A methionine sits on a helix at this binding site, offering a flexible, greasy side chain beside a run of charged and polar ones. It belongs to the target, an Asp23/Gls24 family envelope stress response protein from Erysipelothrix sp., possibly represented here by a single domain.

The target sequence is: MAHEYFRSEASKLGSVHITYSVIEHIARIGIEEIEGFVVVDGSFRKGINATVEKGLTKIDIDIKVKYGFNADRIARQIQDRVVRDVRQMADVVVEKVNVNVLGFHFE

The starting minibinder, 84 residues long, is: SSEELVAGFSLLKELLREALEEAGVPIEDEPNVYLDGFEVTEDGSGRVRVVFNVSVIDGPNVTLYRFRITASPEEAEILRPFRQ

Modelled complex:
């Protein structure tokens, strides 16, 4: 049974803290690979907002859905991708991803 | 790509350990590490590089170190297949 490859050195570094902007950046890069929407960045509100409290993350994402795409399907794809990417890259558990569909985007 | 970014993040811990050792920061004191940001760039050949901005507080709130740590995921991917 040749199988196990493991590398674990993180436990020797002490506490690792990740800023809200890093969590938001990870989310933004990951969802850019999903077709059918645009993230809506406003003058007073970023399109992706993370809150990290006691190691739990809640993320709000504002989007407009492109014509011909299903909003519920897009929202689920975004939610699944963000949870996966943030966990895999930052080792942060995302408790909730809210996808706010603000309207439709015409191209 | 997402895969390259994942690989870059997986390299951060090892590269940070090397940087702390070179700077003389005692890892056994479990210093506090802050990942302040990252950038994704491409070199002239189109290889992805991830640059991490990291702050480290060593000891009981006495010394702050700042690092810019560059990860080259393509090299890590090559090495990982040999090790797995």
């Amino acid at each position: 049974m040749a199988h196990e490859y493991f590398r674990s050195e993180a436990s020797k570094l002490g506490s690792v803290h990740i800023t809200y902007s890093v969590i938001e950046h990870i989310a933004r890069i990951g969802i850019e690979e999903i077709e059918g929407f645009v993230v809506v960045d406003g003058s007073f509100r970023k399109g992706i907002n993370a809150t990290v409290e006691k190691g739990l993350t809640k993320i709000d994402i504002d989007i407009k859905v492109k014509y011909g795409f299903n909003a519920d399907r897009i929202a689920r794809q975004i939610q699944d991708r963000v949870v996966r990417d943030v966990r895999q890259m930052a080792d942060v558990v995302v408790e909730k991803v809210n996808v706010n569909v603000l309207g439709f985007h015409f191209e | 790509s997402s895969e390259e970014l994942v690989a870059g993040f997986s390299l951060l811990k090892e590269l940070l350990r090397e940087a702390l050792e070179e700077a003389g920061v005692p890892i056994e004191d479990e210093p506090n590490v802050y990942l302040d940001g990252f950038e994704v760039t491409e070199d002239g050949s189109g290889r992805v590089r991830v640059v991490f901005n990291v702050s480290v507080i060593d000891g009981p709130n006495v010394t702050l170190y700042r690092f810019r740590i560059t990860a080259s995921p393509e090299e890590a991917e090559i090495l990982r297949p040999f090790r797995q």

All structures and binding effects described here are computed, not measured.

That methionine is Met89, and the binder's first helix lies against it, while the binder's first strand pairs with a target strand around His17. Each design mutates the best design so far, and its mutations are carried forward only if it improves on that design.

Is V6D+V40W tolerated without loss of predicted affinity? The binder's Val6, on its first helix, rests against the target's Gln88 and Met89, while Val40, on its first strand, grazes Ile29. No, predicted affinity falls sharply, and no reliable complex emerges. A charge beside methionine or an oversized tryptophan could be responsible.

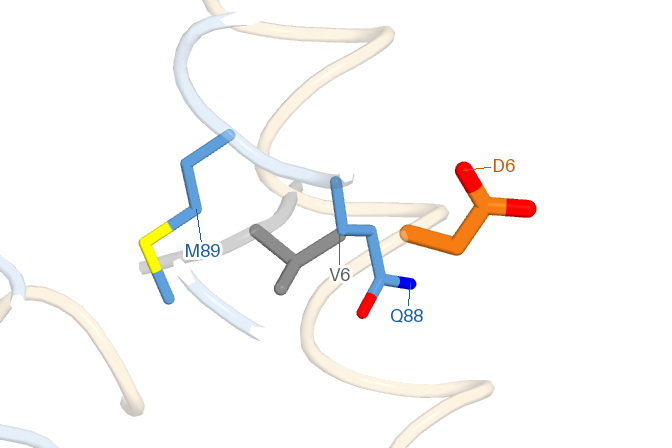
V6D is overlaid on the earlier pose near Gln88 and Met89, with the old side chain gray, the new one orange and target residues blue. These views use one predicted model apiece and draw its polar contacts as dashes; some don't hold up in repeat predictions, and the text doesn't count them.

Does L16R+R83K weaken the modelled interaction? The binder's helical Leu16 lies against the target's Leu13, and loop residue Arg83 has no lasting contact. Yes, it weakens. The binder docks differently, with Arg16 forming a salt bridge to the target's Asp91 and a hydrogen bond to the Met89 backbone, while Lys83 stays free. These polar links apparently do not make up for the original fit.

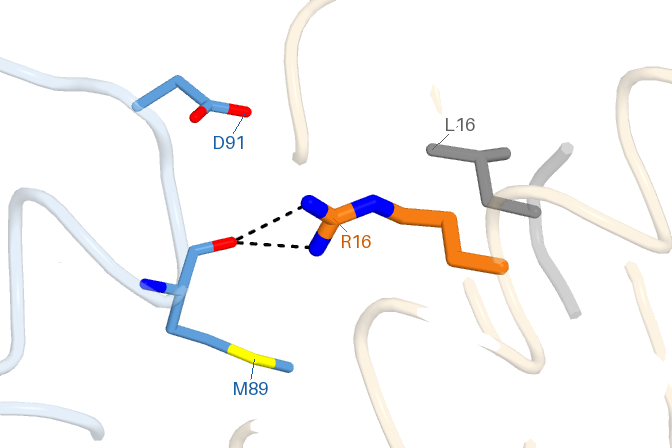
L16R is shown in the new pose with the target's Met89 and Asp91.

If we introduced F38K+R83I, should we expect the binder to improve? Its first-strand Phe38 nestles among the target's Val22, His25, Ile26 and Ile29, with a backbone hydrogen bond to His25; Arg83 is unengaged. No, expect a steep decline, with no dependable pose. Lysine's charge probably suits this largely nonpolar patch poorly, though it is not tested alone.

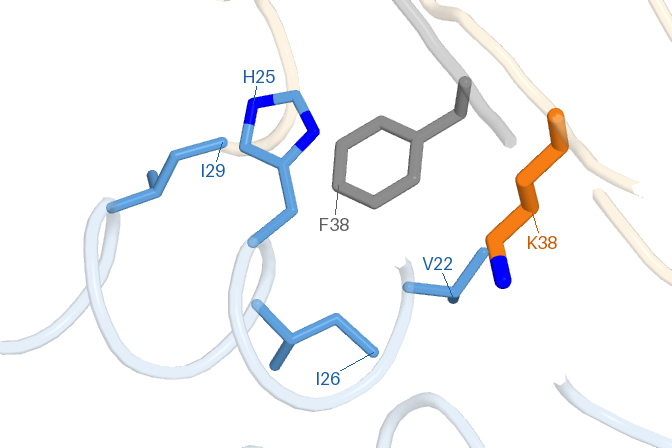
F38K is overlaid on the earlier pose beside the target's Val22, His25, Ile26 and Ile29.

Does V33I impair predicted binding? The binder's Val33, in the paired strand, touches the target's Val16 and makes backbone hydrogen bonds with Ser15 and His17. Yes, binding is impaired in the model. Ile33 keeps all of this and also reaches the target's Leu13, so the contacts do not explain the decline.

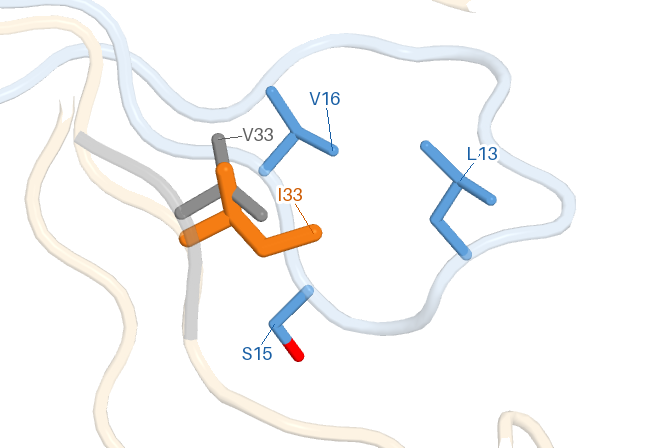
V33I is shown in the new pose with the target's Leu13, Ser15 and Val16.

Can the binder take E30I+F38A without losing predicted affinity? Its loop residue Glu30 skims the target's Leu13 and Gly14, and Phe38 covers the patch around Val22 and Ile29. No, the predicted loss is large, and the binder finds no convincing placement. Alanine would leave that patch mostly uncovered, although E30I may contribute.

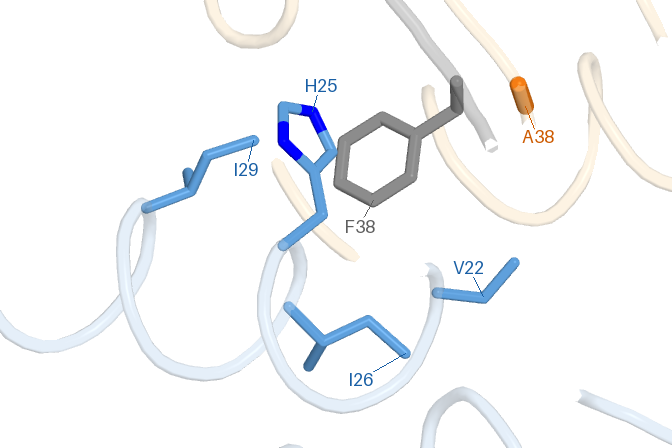
F38A is shown with the target's Val22, His25, Ile26 and Ile29.

Does G37S weaken the computed interaction? The binder's Gly37, on the first strand, only brushes the target's Val22. No, the interaction is predicted to tighten, and G37S is carried forward.

Ser37 still only brushes Val22, but the pose shifts. The binder's Leu35 gains a backbone hydrogen bond to Thr19, and Ser1 takes over from Ser2 in bonding to Glu33. Meanwhile, the binder's Glu4 comes near that like-charged glutamate, Val6 leaves Met89 and Phe38 leaves Ile26. Serine may help by steadying the strand, since it is less flexible than glycine.

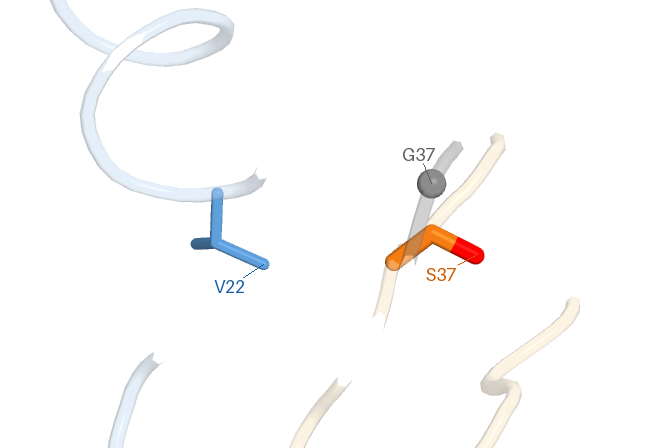
G37S is shown in the new pose with the target's Val22.

Should we expect S2Q+F82L to improve the binder? Ser2, on its first helix, now hydrogen bonds to the target's Arg81, Arg84 and Asp85, and Phe82, on its second, leans on Ile29. Yes, improvement is expected, and both mutations are kept.

Gln2 lies along Arg81 and Arg84 and hydrogen bonds to Arg84, Asp85 and Gln88, while Leu82 retains Ile29. The binder's Val6 regains Met89, Leu5 meets Glu33, and Glu4 moves away from it. A longer amide that both donates and accepts hydrogen bonds plausibly suits this mixed-charge surface, but the credit cannot be divided between the mutations.

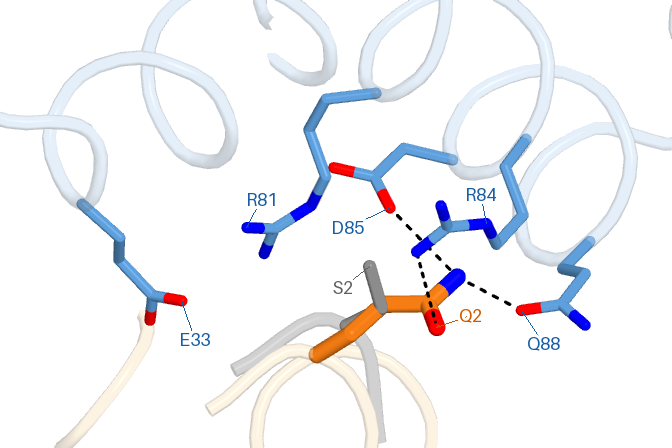
S2Q is shown with the target's Glu33, Arg81, Arg84, Asp85 and Gln88.

Is predicted binding impaired by K13L+V62T? The binder's helical Lys13 rests on the target's Leu13, and Val62, on the third strand, touches the target's Met1. Yes, severely. Neither new side chain holds a contact, and although the binder's Phe9 gains Ile18 and Val22, Leu35 loses Ile18. The lost packing may matter, or threonine may unsettle its strand.

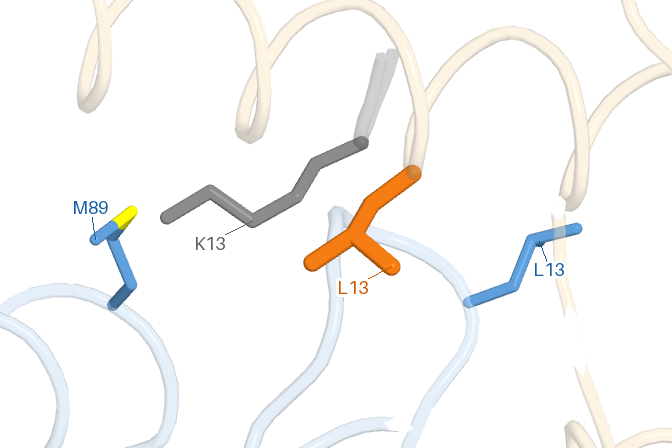
K13L is shown with the target's Leu13 and Met89.

Is P31H tolerated without loss of modelled affinity? The binder's loop residue Pro31 sits against the target's Ser15, and its backbone hydrogen bonds to His17. Yes, predicted affinity is about unchanged, so the best design so far stands. His31 keeps that bond and lies against His17 instead, while the binder's Ile27 loses its bond to Ser15. It looks like an even trade.

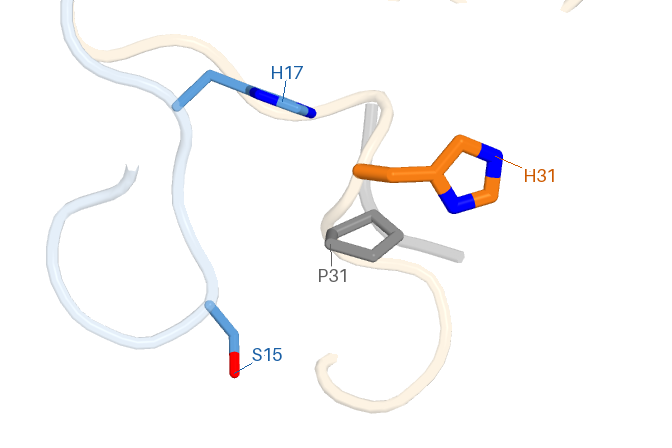
P31H is shown with the target's Ser15 and His17.

Does S55R weaken the predicted interaction? Ser55, on the binder's second strand, makes no persistent target contact. No, the interaction is essentially unaffected, and the mutation is not kept. Arg55 just reaches the target's Thr19, while the binder's Ile27 loses its bond to Ser15 and Leu35 loses Ile18. The position seems too peripheral to matter much.

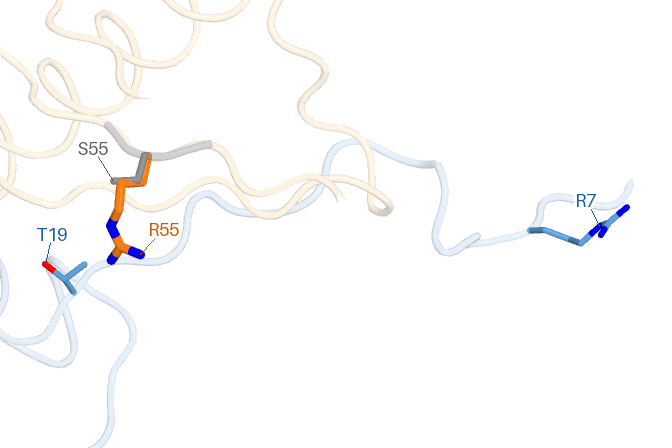
S55R is shown with the target's Arg7 and Thr19.

If we introduced Q2N+F9I+Y34L, should we expect an improvement? The binder's Gln2 engages the polar cluster around Asp85, helical Phe9 touches the target's Leu13, Ile26 and Met89, and strand residue Tyr34 lies on Arg7 and His17. No, expect a large decline.

Asn2 keeps its bonds to Asp85 and Gln88 but loses both arginines, and Ile9 reaches only Met89. Leu34 exchanges Arg7 for the target's Tyr5, Ile18 and Thr19. Shorter side chains at 2 and 9 may fail to span their sites, though no single cause is isolated.

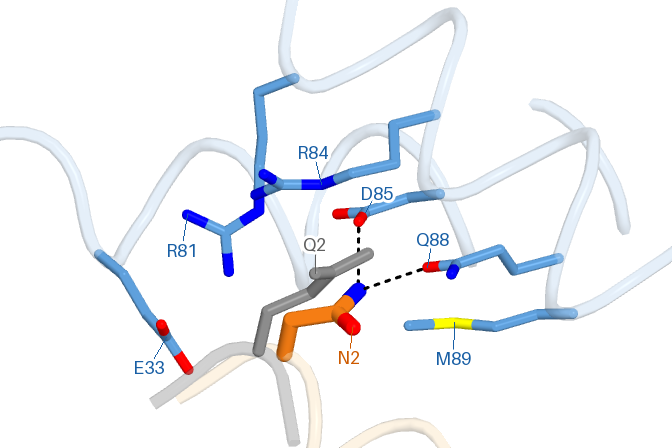
Q2N is shown with the target's Arg81, Arg84, Asp85 and Gln88.

Does F9Y+I27T impair binding in the model? The binder's Phe9 spans the target's Leu13, Ile26 and Met89, while loop residue Ile27 touches Ser15 and bonds to it through the backbone. Yes, greatly.

Tyr9 loses the target's Leu13, and Thr27 keeps only the hydrogen bond. The binder's Lys13 moves to Gln88 and Met89, as Leu5 and Val6 leave Met89 and Leu82 leaves Ile29. An added hydroxyl in nonpolar surroundings may displace the helix, but I27T could share the blame.

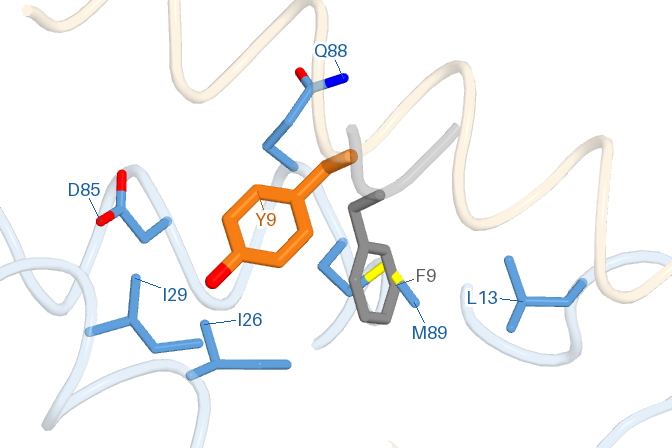
F9Y is shown with the target's Leu13, Ile26, Ile29 and Met89.

Is I27L+F38H+Q84R tolerated without loss of predicted affinity? The binder's Ile27 contacts the target's Ser15, Phe38 covers Val22, His25 and Ile29, and terminal Gln84 rests on and hydrogen bonds to His25. No, the predicted loss is severe, leaving no trustworthy pose. Histidine's ring is smaller and more polar than phenylalanine's, a possible cause, though both contacts with His25 are altered at once.

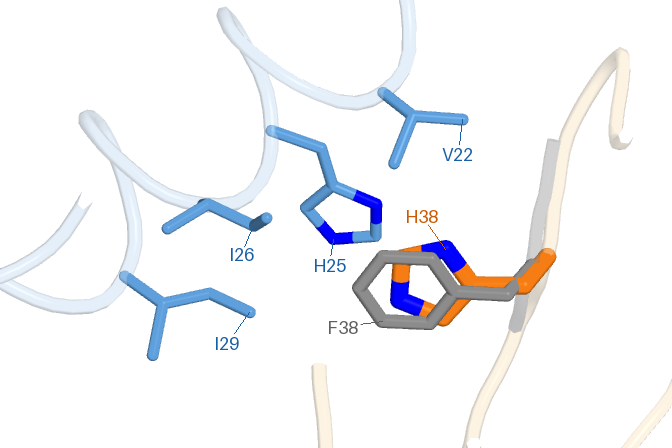
F38H is overlaid on the earlier pose beside the target's Val22, His25, Ile26 and Ile29.

Does L5Y+I27Y+V33L weaken the modelled interaction? The binder's helical Leu5 fits among the target's Ile29, Glu33 and Met89, Ile27 contacts Ser15, and Val33 touches Val16 while pairing with His17. Yes, by a wide margin.

Leu33 preserves its contacts, but both tyrosines only graze the target, and Tyr5 misses Met89. The binder's Leu82 also loses Ile29, and Gln84 its bond to His25. The rings may be too bulky to seat where the aliphatic side chains did.

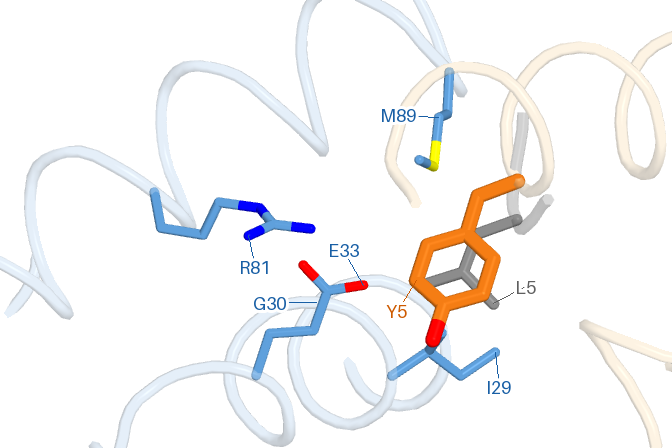
L5Y is shown with the target's Ile29, Glu33, Arg81 and Met89.

Should we expect a better binder from L5R+L16I+F38H? Its Leu5 lies between the target's Ile29 and Met89, Leu16 skims Val16, and Phe38 covers Val22, His25 and Ile29. No, expect a far poorer one, with no credible complex. Two nonpolar contacts turn polar together, and either could be enough.

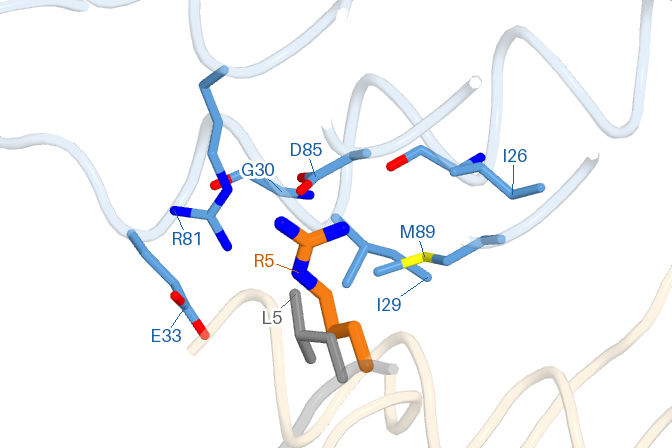
L5R is overlaid on the earlier pose near the target's Ile29, Glu33 and Met89.

Does F38Q impair predicted binding? Here only the binder's Phe38 changes, the ring set against the target's Val22, His25 and Ile29. Yes, drastically, and the model cannot settle on a pose. This isolates position 38. With the lysine, alanine and histidine designs, it suggests that the patch needs a large nonpolar side chain.

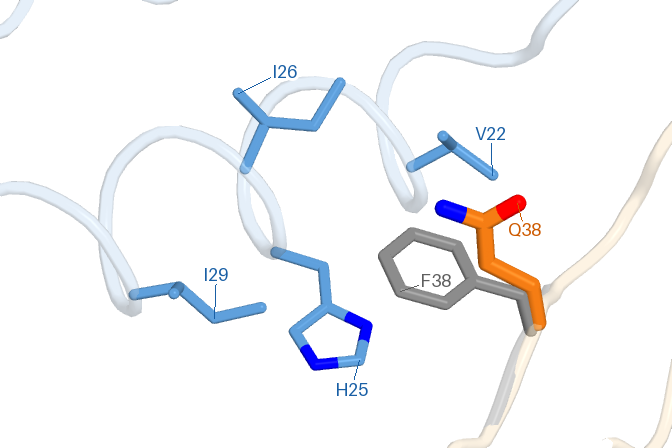
F38Q is overlaid on the earlier pose beside the target's Val22, His25, Ile26 and Ile29.

Can Q2L+F9Q+E28K be made without losing predicted affinity? The binder's Gln2 bonds to the target's Arg84, Asp85 and Gln88, Phe9 touches Leu13, Ile26 and Met89, and loop residue Glu28 brushes Ser15. No, predicted affinity drops steeply, and the placement becomes uncertain. Leucine cannot make glutamine's side-chain hydrogen bonds, and glutamine lacks phenylalanine's greasy face, so both sites are probably mismatched.

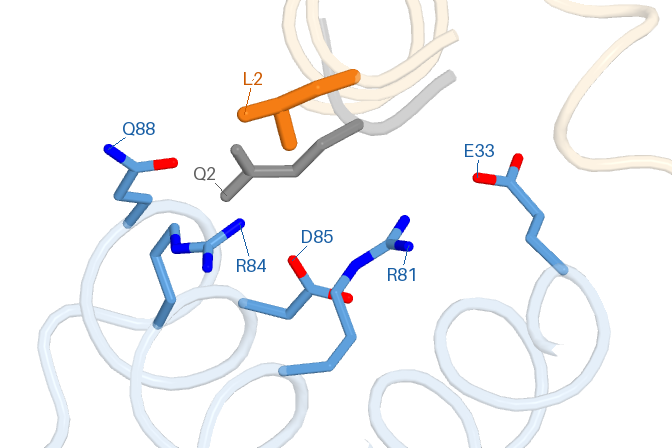
Q2L is overlaid on the earlier pose near the target's Arg81, Arg84, Asp85 and Gln88.

Does V6E+S55D+P81L weaken the computed interaction? The binder's Val6 rests on the target's Met89, Ser55 is unengaged, and Pro81, on the second helix, grazes Ile29. Yes, considerably.

Glu6 forms a salt bridge with the target's Arg84 and a backbone bond to Gln88, but the binder's Gln2 loses Arg81, Asp85 and Gln88. Asp55 stays free, and Leu81 only skims Ile29 and Glu33. As with the earlier aspartate, an acid at position 6 may disturb the helix's seating on Met89, though neither is tested alone.

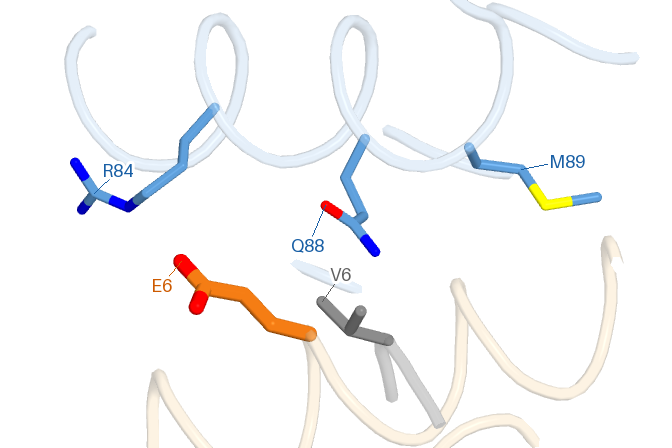
V6E is shown with the target's Arg84, Gln88 and Met89.

If we introduced S10D+K13L+R17E, should we expect the binder to improve? All lie on its first helix, where Lys13 rests on the target's Leu13, and Ser10 and Arg17 have no lasting contact. Yes, improvement is expected, and all three are kept.

The binder's new Leu13 holds the target's Leu13, Glu17 brushes Leu13, Ser15 and Val16, and Asp10 stays free. The binder's Phe9 gains Val22, Leu16 gains Val16 and Tyr34 gains Thr19, while Gln2 loses Arg81, Leu5 loses Glu33 and Leu35 loses its backbone pairing with Thr19. Closer nonpolar packing may explain the gain. Yet K13L fared badly alongside V62T, so its value appears to depend on its company.

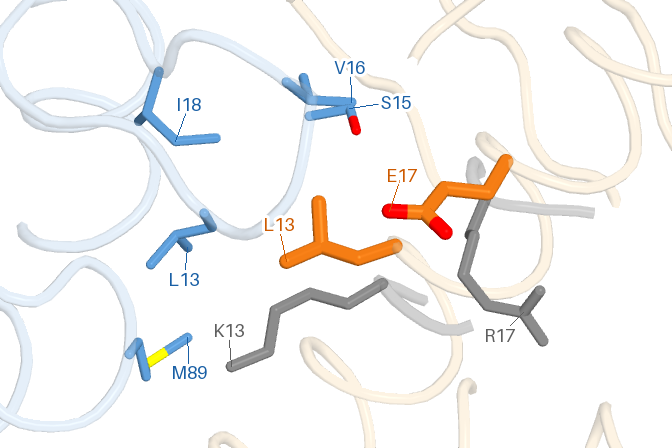
K13L and R17E are shown with the target's Leu13, Ser15, Val16, Ile18 and Met89.

The best design overall carries S2Q+S10D+K13L+R17E+G37S+F82L. It is predicted to bind far better than the starting design, with a confidently modelled interface.

Its sequence is: SQEELVAGFDLLLELLEEALEEAGVPIEDEPNVYLDSFEVTEDGSGRVRVVFNVSVIDGPNVTLYRFRITASPEEAEILRPLRQ

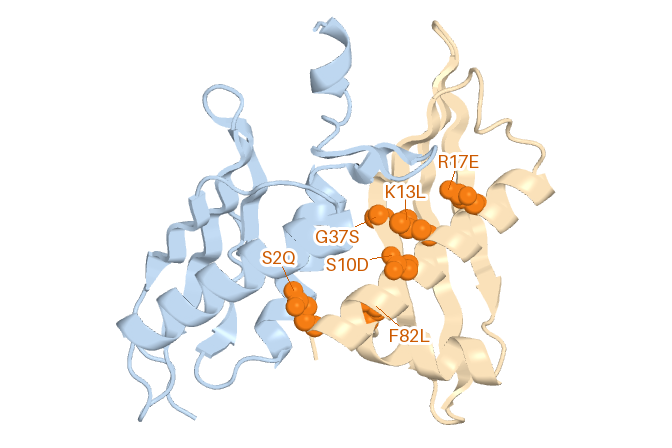
The final complex has the target pale blue, the binder pale orange and the side chains that differ from the start as orange spheres.

For this target, the predictions favor nonpolar cover over its helices. The clearest case is the binder's Phe38, against Val22, His25 and Ile29. Less directly, they favor Phe9 against Val22, Ile26 and Met89, and aliphatic side chains at 5, 6 and 82 over Ile29 and Met89. Leucines at 13 and 16 cover the target's Leu13 and Val16.

Along the strand, they favor backbone pairing of the binder's Val33 and Leu35 with the target's His17, valine over isoleucine at 33, and serine over glycine at 37. Polar side chains belong at the edges, where the binder's Gln2 meets Arg84, Asp85 and Gln88, Asp36 meets Arg7, and Gln84 meets His25. Positions 31 and 55 each accept the substitution tried.

The predictions argue against small or polar side chains at 38 and, less cleanly, against charges at 5, 6 and 16, tyrosine at 5, or replacing Phe9. A new salt bridge is not expected to pay when it costs the nonpolar fit.